# Binding along a strand edge of a bacterial translation initiation inhibitor

The surface covered by this binder has two parts: an exposed β-strand near the target's N-terminus, and the end of a neighbouring helix. The target is a bacterial translation initiation inhibitor, and its partner is a 79-residue minibinder. All structures and outcomes described here are computed from models of the interface, rather than measured.

Target sequence: MVERVTYESLPQIAGPYVHATKHNKTLYISGLTAYGTDAQVLSLTEQTKEILDQISTVLKAEGCAKNNLVKLTIFVRDISKLASIRELLFHFYDGHLPACSLVEVSKLIHPDLQIEIEAVVAL

Starting binder: GITVSARVHDGYLVITVRIEDNNGVQTKIYLYKLSKLSKDQRFRLVVKYYSRDDNGKLVIRELIVYVHRRNGRIAIRVQ

This is the structural model for those sequences.
């Protein structure tokens, strides 16, 4: 049975999806961005902090911690700027490194957006 | 059916509304920072969710969850 989850503390969903789904004790978090937040028009670093805060909110809501992170997939507009966010990611993981793919994409859903992160969490 | 729970976790009150019906399972989770709550705190949560009518057509339904937290004790009522 797939459970469809909305977190009222996260930015409102503006499309045909939910914040996350649960199946077989696994949480699949939708691609999160800075869209609709104060960070939307800010630097890559600020957009990354915003998304990591959204993931922290989800972990807290689920009674989970960073050691439950299984995998992150990170989409960036400009992979040459990766160094600017690498330390943020390292500190966010708090020593619990997840599986990770990081790739450059030509577009995200809005031209202001520089990064999108989806995550998988073990419940 | 409808399950509502509330718990304190890491300085937050976490209210979970889980709806299981003929359209599957939908869950809404509310987080409130405890430092921002009064000693006698009330919530009235209007919860909209997708369901199916008698013909299987997708419809939006609504329920109201009342949560009352007084001195760390929690009472919940669903309408």
């Amino acid at each position: 049975m797939v459970e469809r989850v909305t977190y009222e503390s996260l930015p409102q969903i503006a499309g045909p999806y939910v914040h996350a789904t649960k199946h077989n004790k696994t949480l699949y978090i939708s691609g999160l961005t800075a869209y609709g937040t104060d960070a939307q028009v800010l630097s890559l670093t600020e957009q990354t902090k915003e998304i990591l805060d959204q993931i922290s909110t989800v972990l807290k809501a689920e009674g989970c911690a960073k050691n439950n992170l299984v995998k992150l997939t990170i989409f960036v507009r400009d992979i040459s700027k990766l160094a600017s966010i690498r330390e943020l990611l390292f500190h966010f993981y708090d020593g619990h490194l997840p599986a990770c793919s990081l790739v450059e994409v030509s577009k995200l859903i809005h031209p202001d957006l520089q990064i999108e992160i989806e995550a998988v969490v073990a419940l | 059916g409808i399950t509502v729970s509330a718990r304190v976790h890491d300085g937050y009150l976490v209210i979970t509304v889980r709806i299981e019906d003929n359209n599957g399972v939908q869950t809404k989770i509310y987080l409130y920072k405890l430092s921002k709550l009064s000693k006698d705190q009330r919530f009235r949560l209007v919860v909209k969710y997708y369901s199916r009518d008698d013909n299987g057509k997708l419809v939006i339904r609504e329920l109201i969850v009342y949560v009352h937290r007084r001195n760390g004790r929690i009472a919940i009522r669903v309408q």

The binder's third strand pairs with the target's edge, with Val25, Thr27 and Ile29 making backbone hydrogen bonds to target Arg4, Thr6 and Glu8. Binder Arg18 forms a salt bridge with target Glu3. Binder Arg7, His9, Tyr12 and Leu31 meet the helix end around target Lys60 and Ala61.

Every mutation is in the binder, and each trial is compared with the parent, the best design up to that point.

## 1. Arg7Lys + Val25Glu + Lys28Gly

Arg7Lys + Val25Glu + Lys28Gly is predicted to weaken binding greatly. No reliable complex emerges, so the causes can only be inferred. Val25 rests against target Met1 and Glu3, where a glutamate would face a like charge. Glycine may loosen the pairing strand, and lysine may miss the hydrogen bond from Arg7 to the backbone of target Ala61.

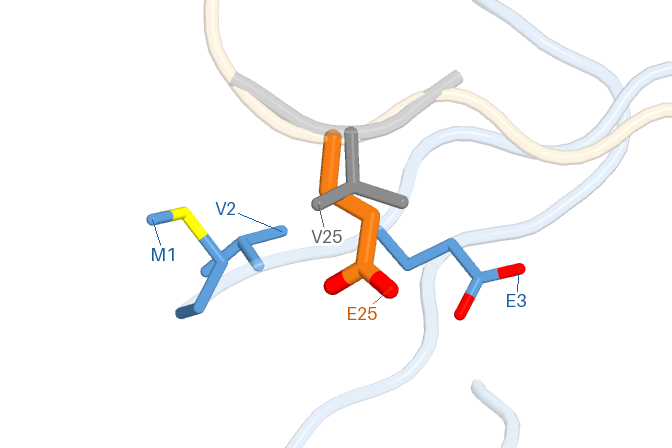
Val25Glu is laid onto the parent's pose near target Met1, Val2 and Glu3, with the old side chain gray, the new one orange and target residues blue. In every panel, a dashed line is a polar contact in that particular model; the discussion ignores those that don't recur across predictions.

## 2. Asp10Glu + Arg18Lys

Asp10Glu + Arg18Lys leaves predicted binding about the same, and the parent stays. Either acid at loop position 10 only grazes target Lys60. On the second strand, lysine reduces the salt bridge with target Glu3 to a marginal contact, so retaining the positive charge may be enough.

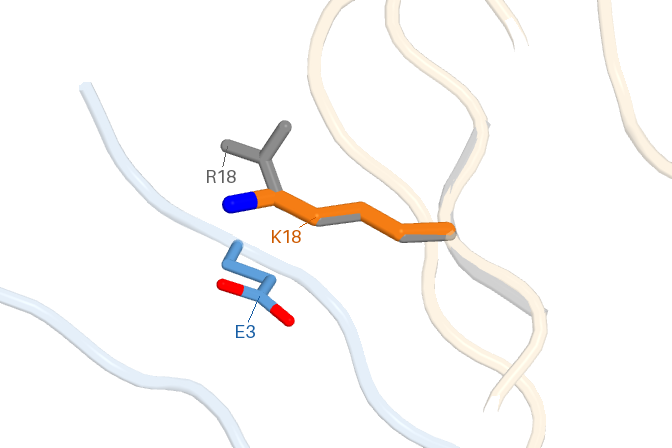
Arg18Lys is shown beside target Glu3.

## 3. Tyr12Glu + Val25Tyr

With Tyr12Glu + Val25Tyr, binding is predicted to weaken. The variant cannot be placed with confidence. It removes the second-strand ring that lies against target Lys60 and adds bulk beside target Met1 and Glu3, and either change could be responsible.

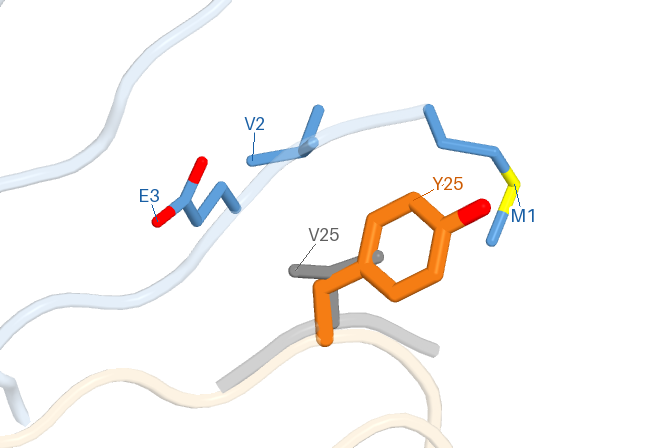
Val25Tyr appears with target Met1, Val2 and Glu3.

## 4. Arg18Asp

Arg18Asp alone is predicted to weaken binding sharply. The salt-bridge partner of target Glu3 becomes a short acid, and the model finds no dependable pose. Since lysine is tolerated in trial 2, charge repulsion is a likelier cause than the loss of arginine's particular shape.

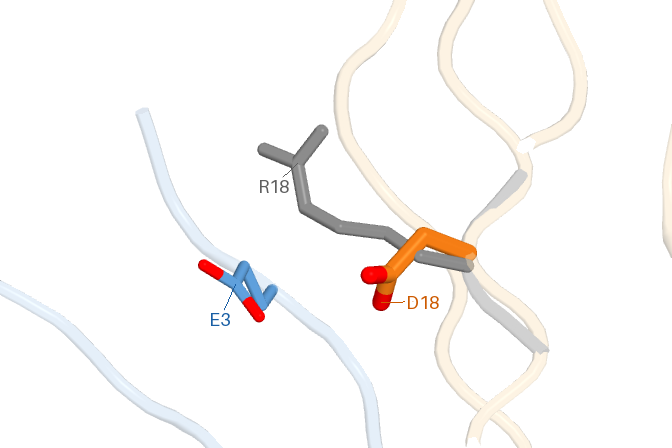
Arg18Asp is drawn next to target Glu3.

## 5. His9Asp

His9Asp is predicted to strengthen binding, and the variant becomes the parent. The first-strand histidine lies against target Lys60 and Gly63, whereas aspartate scarcely reaches them. The gains appear nearby: binder Arg7 adds a hydrogen bond to the backbone of target Lys60, and binder Leu31 now contacts that lysine too. A smaller, negative side chain may let its neighbours settle around this positive residue.

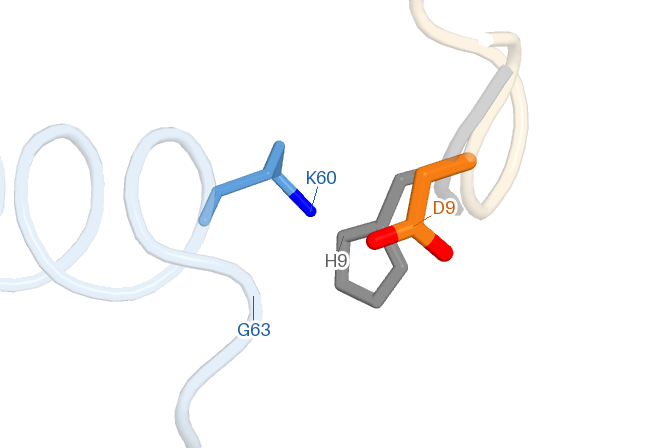
His9Asp is shown with target Lys60 and Gly63.

## 6. Arg7Tyr + Val25Tyr

Weaker binding is predicted for Arg7Tyr + Val25Tyr. Arg7 donates hydrogen bonds to the backbone of target Lys60 and Ala61, a natural role for arginine at a helix end with exposed carbonyls. Its replacement makes no lasting contact. Binder Tyr25 preserves strand pairing but loses target Met1, and binder Ile29 leaves target Ala61. A new salt bridge from binder Lys28 to target Glu8 apparently does not compensate.

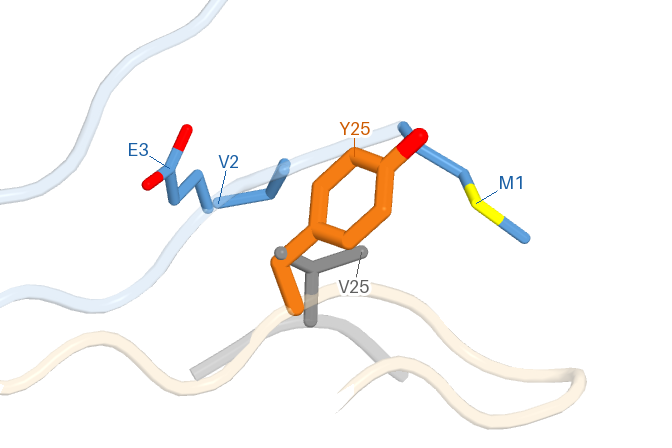
Val25Tyr is seen against target Met1, Val2 and Glu3.

## 7. Asp9Glu + Ile29Arg + Tyr30Asn

Asp9Glu + Ile29Arg + Tyr30Asn is predicted to weaken binding severely. In the parent, Ile29 sits among target Val5, Tyr7 and Ala61, and Tyr30 lies against target Glu8. Putting a charge in that nonpolar patch and removing the adjacent ring plausibly cost more than lengthening the acid at position 9, though there is no trustworthy pose to confirm it.

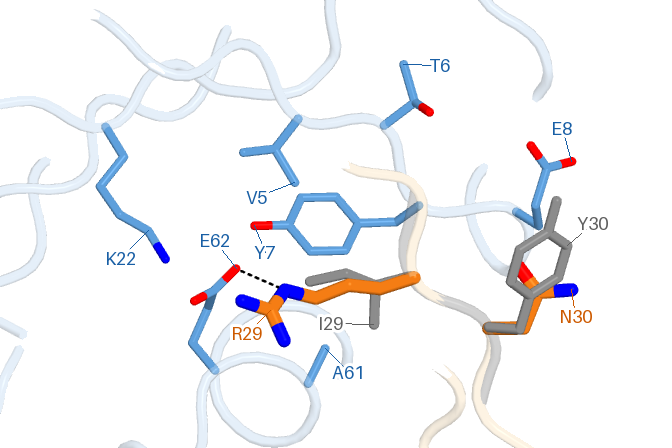
Ile29Arg + Tyr30Asn is shown among target residues including Val5, Tyr7, Glu8 and Ala61.

## 8. Asp9Ser + Arg18Leu

Predicted binding weakens with Asp9Ser + Arg18Leu. Serine gives up the faint contacts of Asp9, while binder Arg7 loses its bond to target Lys60 and binder Ile29 loses target Ala61. Arg18 only brushes target Glu3 in this parent, as does leucine, so any cost there may come from lost attraction at longer range.

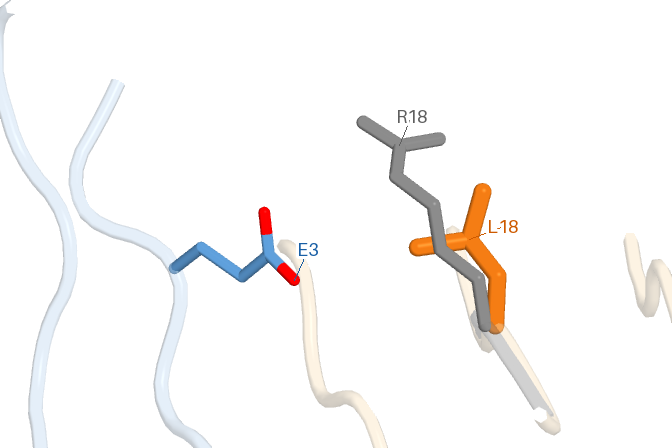
Arg18Leu appears beside target Glu3.

## 9. Tyr30Lys + Leu31Glu

Tyr30Lys + Leu31Glu is predicted to weaken binding greatly, leaving the bound arrangement uncertain. Leu31 covers target Lys60 and Ala61, and a glutamate there may have to shed water at considerable cost. Lysine at position 30 could in principle attract target Glu8, but it lacks tyrosine's flat packing face.

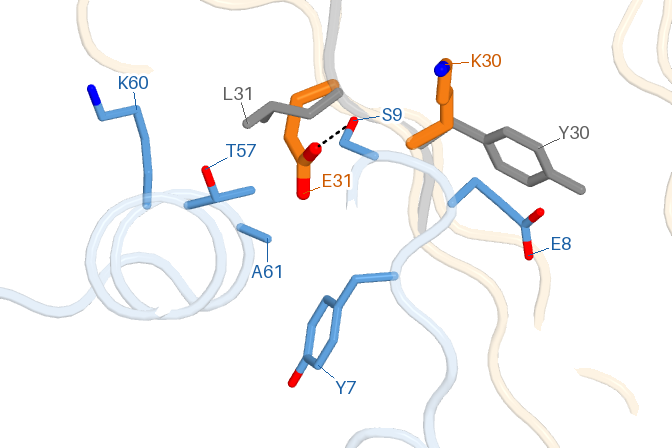
Tyr30Lys + Leu31Glu is drawn with target residues including Glu8, Thr57, Lys60 and Ala61.

## 10. Lys28Ser + Ile29Leu + Leu31Tyr

Much weaker binding is predicted for Lys28Ser + Ile29Leu + Leu31Tyr, with no convincing complex. Lys28 hardly engages the target in the parent, which directs suspicion to the other two sites. Leucine lacks the β-branching that suits isoleucine to a strand, and tyrosine may be too large for the space against the target helix.

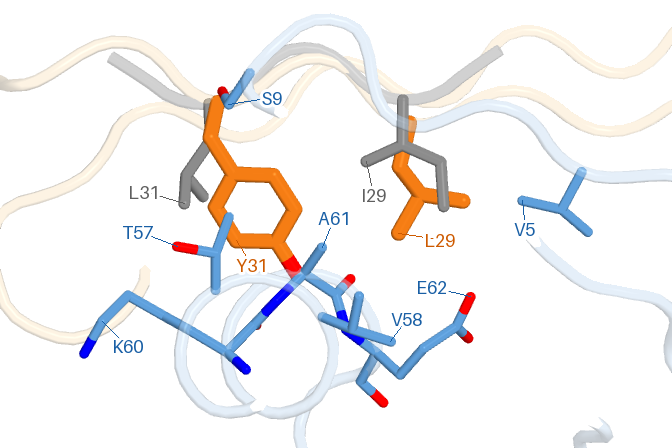
Ile29Leu + Leu31Tyr is laid onto the parent's pose near target Val5, Ser9, Thr57, Lys60 and Ala61.

## 11. Thr27Val + Leu31Val + Arg69Tyr

Thr27Val + Leu31Val + Arg69Tyr is predicted to strengthen binding, and all three mutations are carried forward. Val27 gives up threonine's hydrogen bond to target Glu3 but keeps the strand pairing and the packing against target Glu3 and Val5. Val31 contacts target Thr57 and Ala61, and its backbone gains a hydrogen bond to target Ser9. Position 69, on the fifth strand, has no persistent target contact before or after. Valine's preference for strands may help, although no mutation is tested alone.

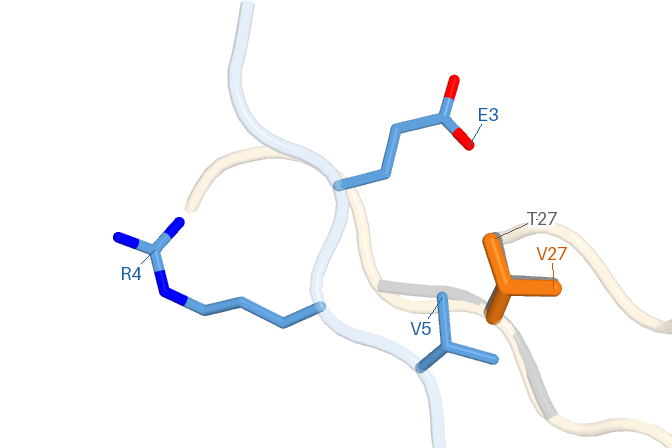
Thr27Val is shown with target Glu3, Arg4 and Val5.

## 12. Asp9Leu + Val25Ala + Tyr30Gln

Asp9Leu + Val25Ala + Tyr30Gln brings a large predicted weakening of binding. Without a reliable pose, only the parent's contacts offer clues. The variant removes an acid near target Lys60, trims the side chain against target Met1 and Glu3, and takes the ring away from target Glu8.

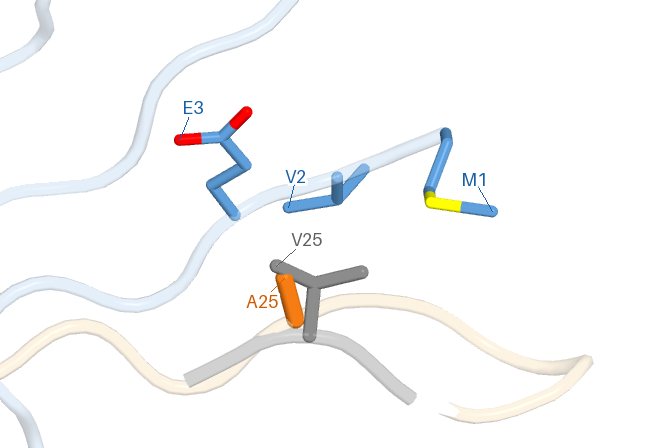
Val25Ala appears near target Met1, Val2 and Glu3.

## 13. Arg7Tyr + Ile29Lys + Asn55Asp

Arg7Tyr + Ile29Lys + Asn55Asp is predicted to weaken binding. Tyrosine again forfeits arginine's hydrogen bonds to the helix end. Binder Lys29 keeps the strand pairing, reaches target Glu62 and bonds to the backbone of target Ala61, but it loses target Val5. Loop position 55 makes no stable contact in either form.

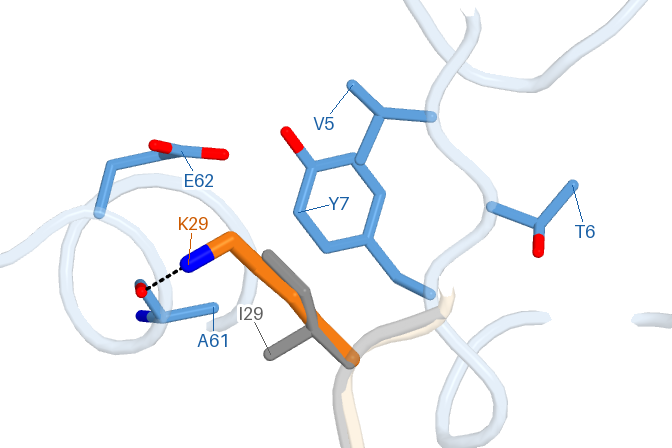
Ile29Lys is drawn among target Val5, Thr6, Tyr7, Ala61 and Glu62.

## 14. Val25Ala + Lys28Arg + Ile29Lys

For Val25Ala + Lys28Arg + Ile29Lys, the prediction is weaker binding. Ala25 gains a backbone bond to target Val2 and cedes target Met1 to binder Glu20, while Arg28 stays peripheral. Lys29 retains isoleucine's contacts and adds target Glu62 and a bond to target Ala61, though binder Val31 loses target Thr57. The contacts alone do not explain the result; partly burying the lysine's charge may be a hidden cost.

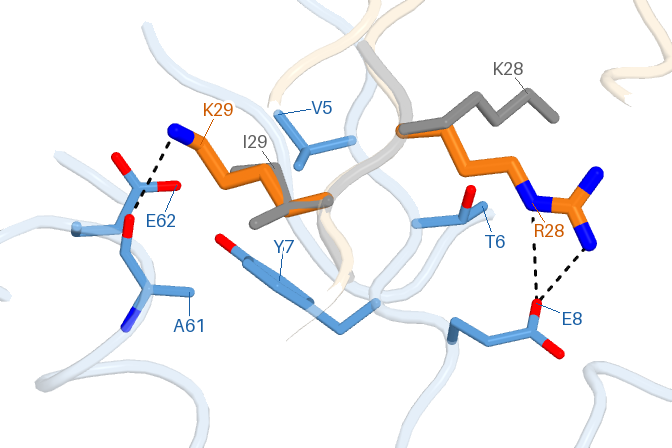
Lys28Arg + Ile29Lys is shown with target Val5 through Glu8, Ala61 and Glu62.

## 15. Val25Ile + Tyr30Trp

Val25Ile + Tyr30Trp is predicted to strengthen binding, and both mutations enter the parent. Ile25 still lies against target Met1 and Glu3, and Trp30 against target Glu8, while binder Lys28 gains a hydrogen bond to target Thr6. Each replacement is a larger side chain of the same kind, so either or both may cover the existing site more fully.

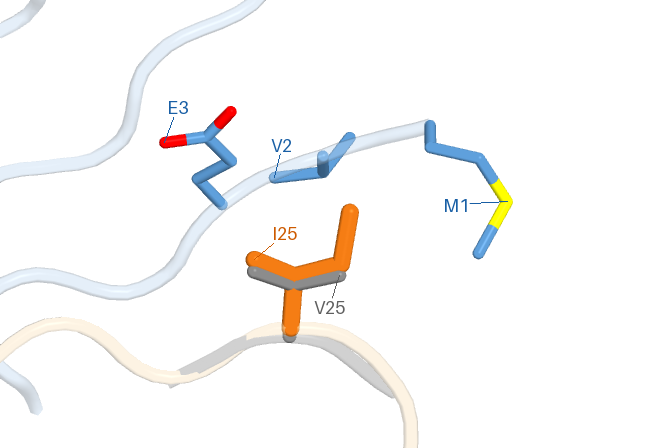
Val25Ile is seen beside target Met1, Val2 and Glu3.

## 16. Ile29His

Ile29His makes little difference to predicted binding and is not kept. Histidine preserves the strand pairing and the contacts with target Tyr7 and Ala61, trading target Val5 for a hydrogen bond to target Glu62. Binder Lys28 gains a salt bridge with target Glu8, and binder Val27 loses target Glu3. The polar gains appear to balance the lost packing.

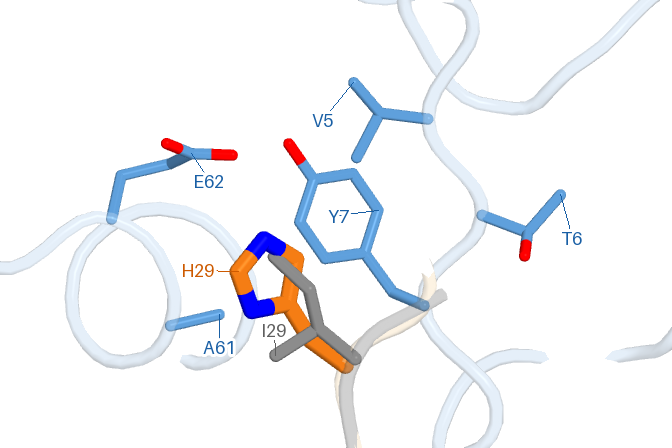
Ile29His appears among target Val5, Thr6, Tyr7, Ala61 and Glu62.

## 17. Asp10Trp + Val31Leu

Asp10Trp + Val31Leu is predicted to weaken binding markedly. In this parent Asp10 forms a salt bridge with target Lys60, which tryptophan replaces with glancing contacts. Leu31 loses the bond to target Ser9 and only skims target Thr57 and Ala61, and binder Lys28 releases target Thr6. Leucine serves at position 31 in earlier parents, so the lost salt bridge may account for part of so large a change.

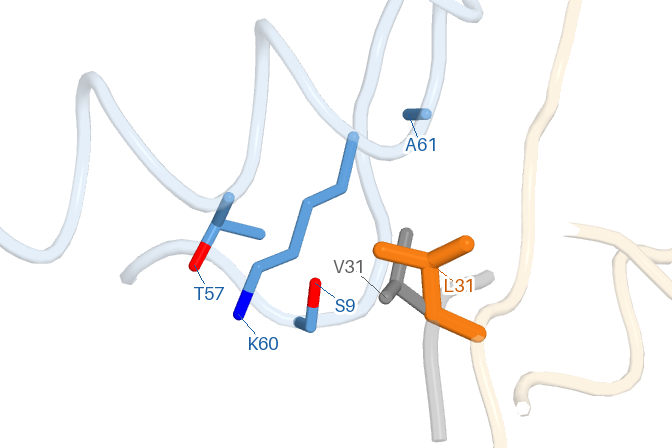
Val31Leu is drawn with target Ser9, Thr57, Lys60 and Ala61.

## The resulting design

The best design is that of trial 15, which carries His9Asp + Val25Ile + Thr27Val + Tyr30Trp + Leu31Val + Arg69Tyr. It is predicted to bind far more strongly than the starting binder, and its interface is modelled with confidence.

Final binder: GITVSARVDDGYLVITVRIEDNNGIQVKIWVYKLSKLSKDQRFRLVVKYYSRDDNGKLVIRELIVYVHYRNGRIAIRVQ

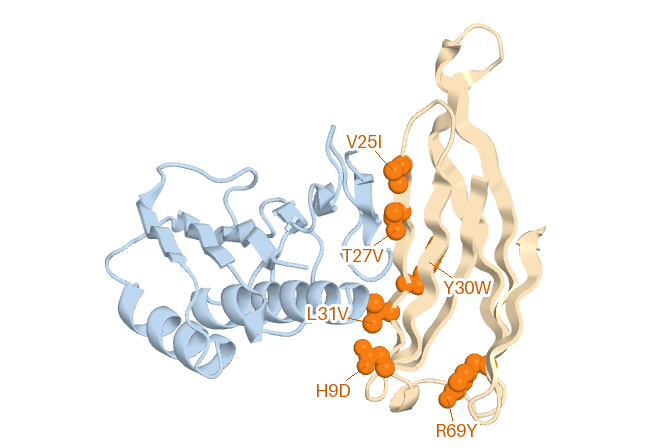
The whole final complex is shown with the target pale blue, the binder pale orange and the side chains that differ from the start as orange spheres.

## What the target asks of a binder

The predictions favor a binder strand that pairs with target Arg4, Thr6 and Glu8 and extends its hydrogen bonding to target Ser9. Along it they favor nonpolar, β-branched side chains at binder positions 25, 27, 29 and 31, with an aromatic ring at 30 against target Glu8. Histidine is also tolerated at 29.

Around this strand, the preferred binder matches the target's polar groups. It places arginine at 7 against the backbone of the helix end, aspartates at 9 and 10 and tyrosine at 12 around target Lys60, and a positive residue at 18 opposite target Glu3.

The clearest thing to avoid is an acid at binder position 18. The predictions also disfavor designs with tyrosine at 7; alanine, glutamate or tyrosine at 25; lysine or arginine at 29; no ring at 30; or glutamate or tyrosine at 31. These latter cautions are less certain, because each comes from mutations made in combination.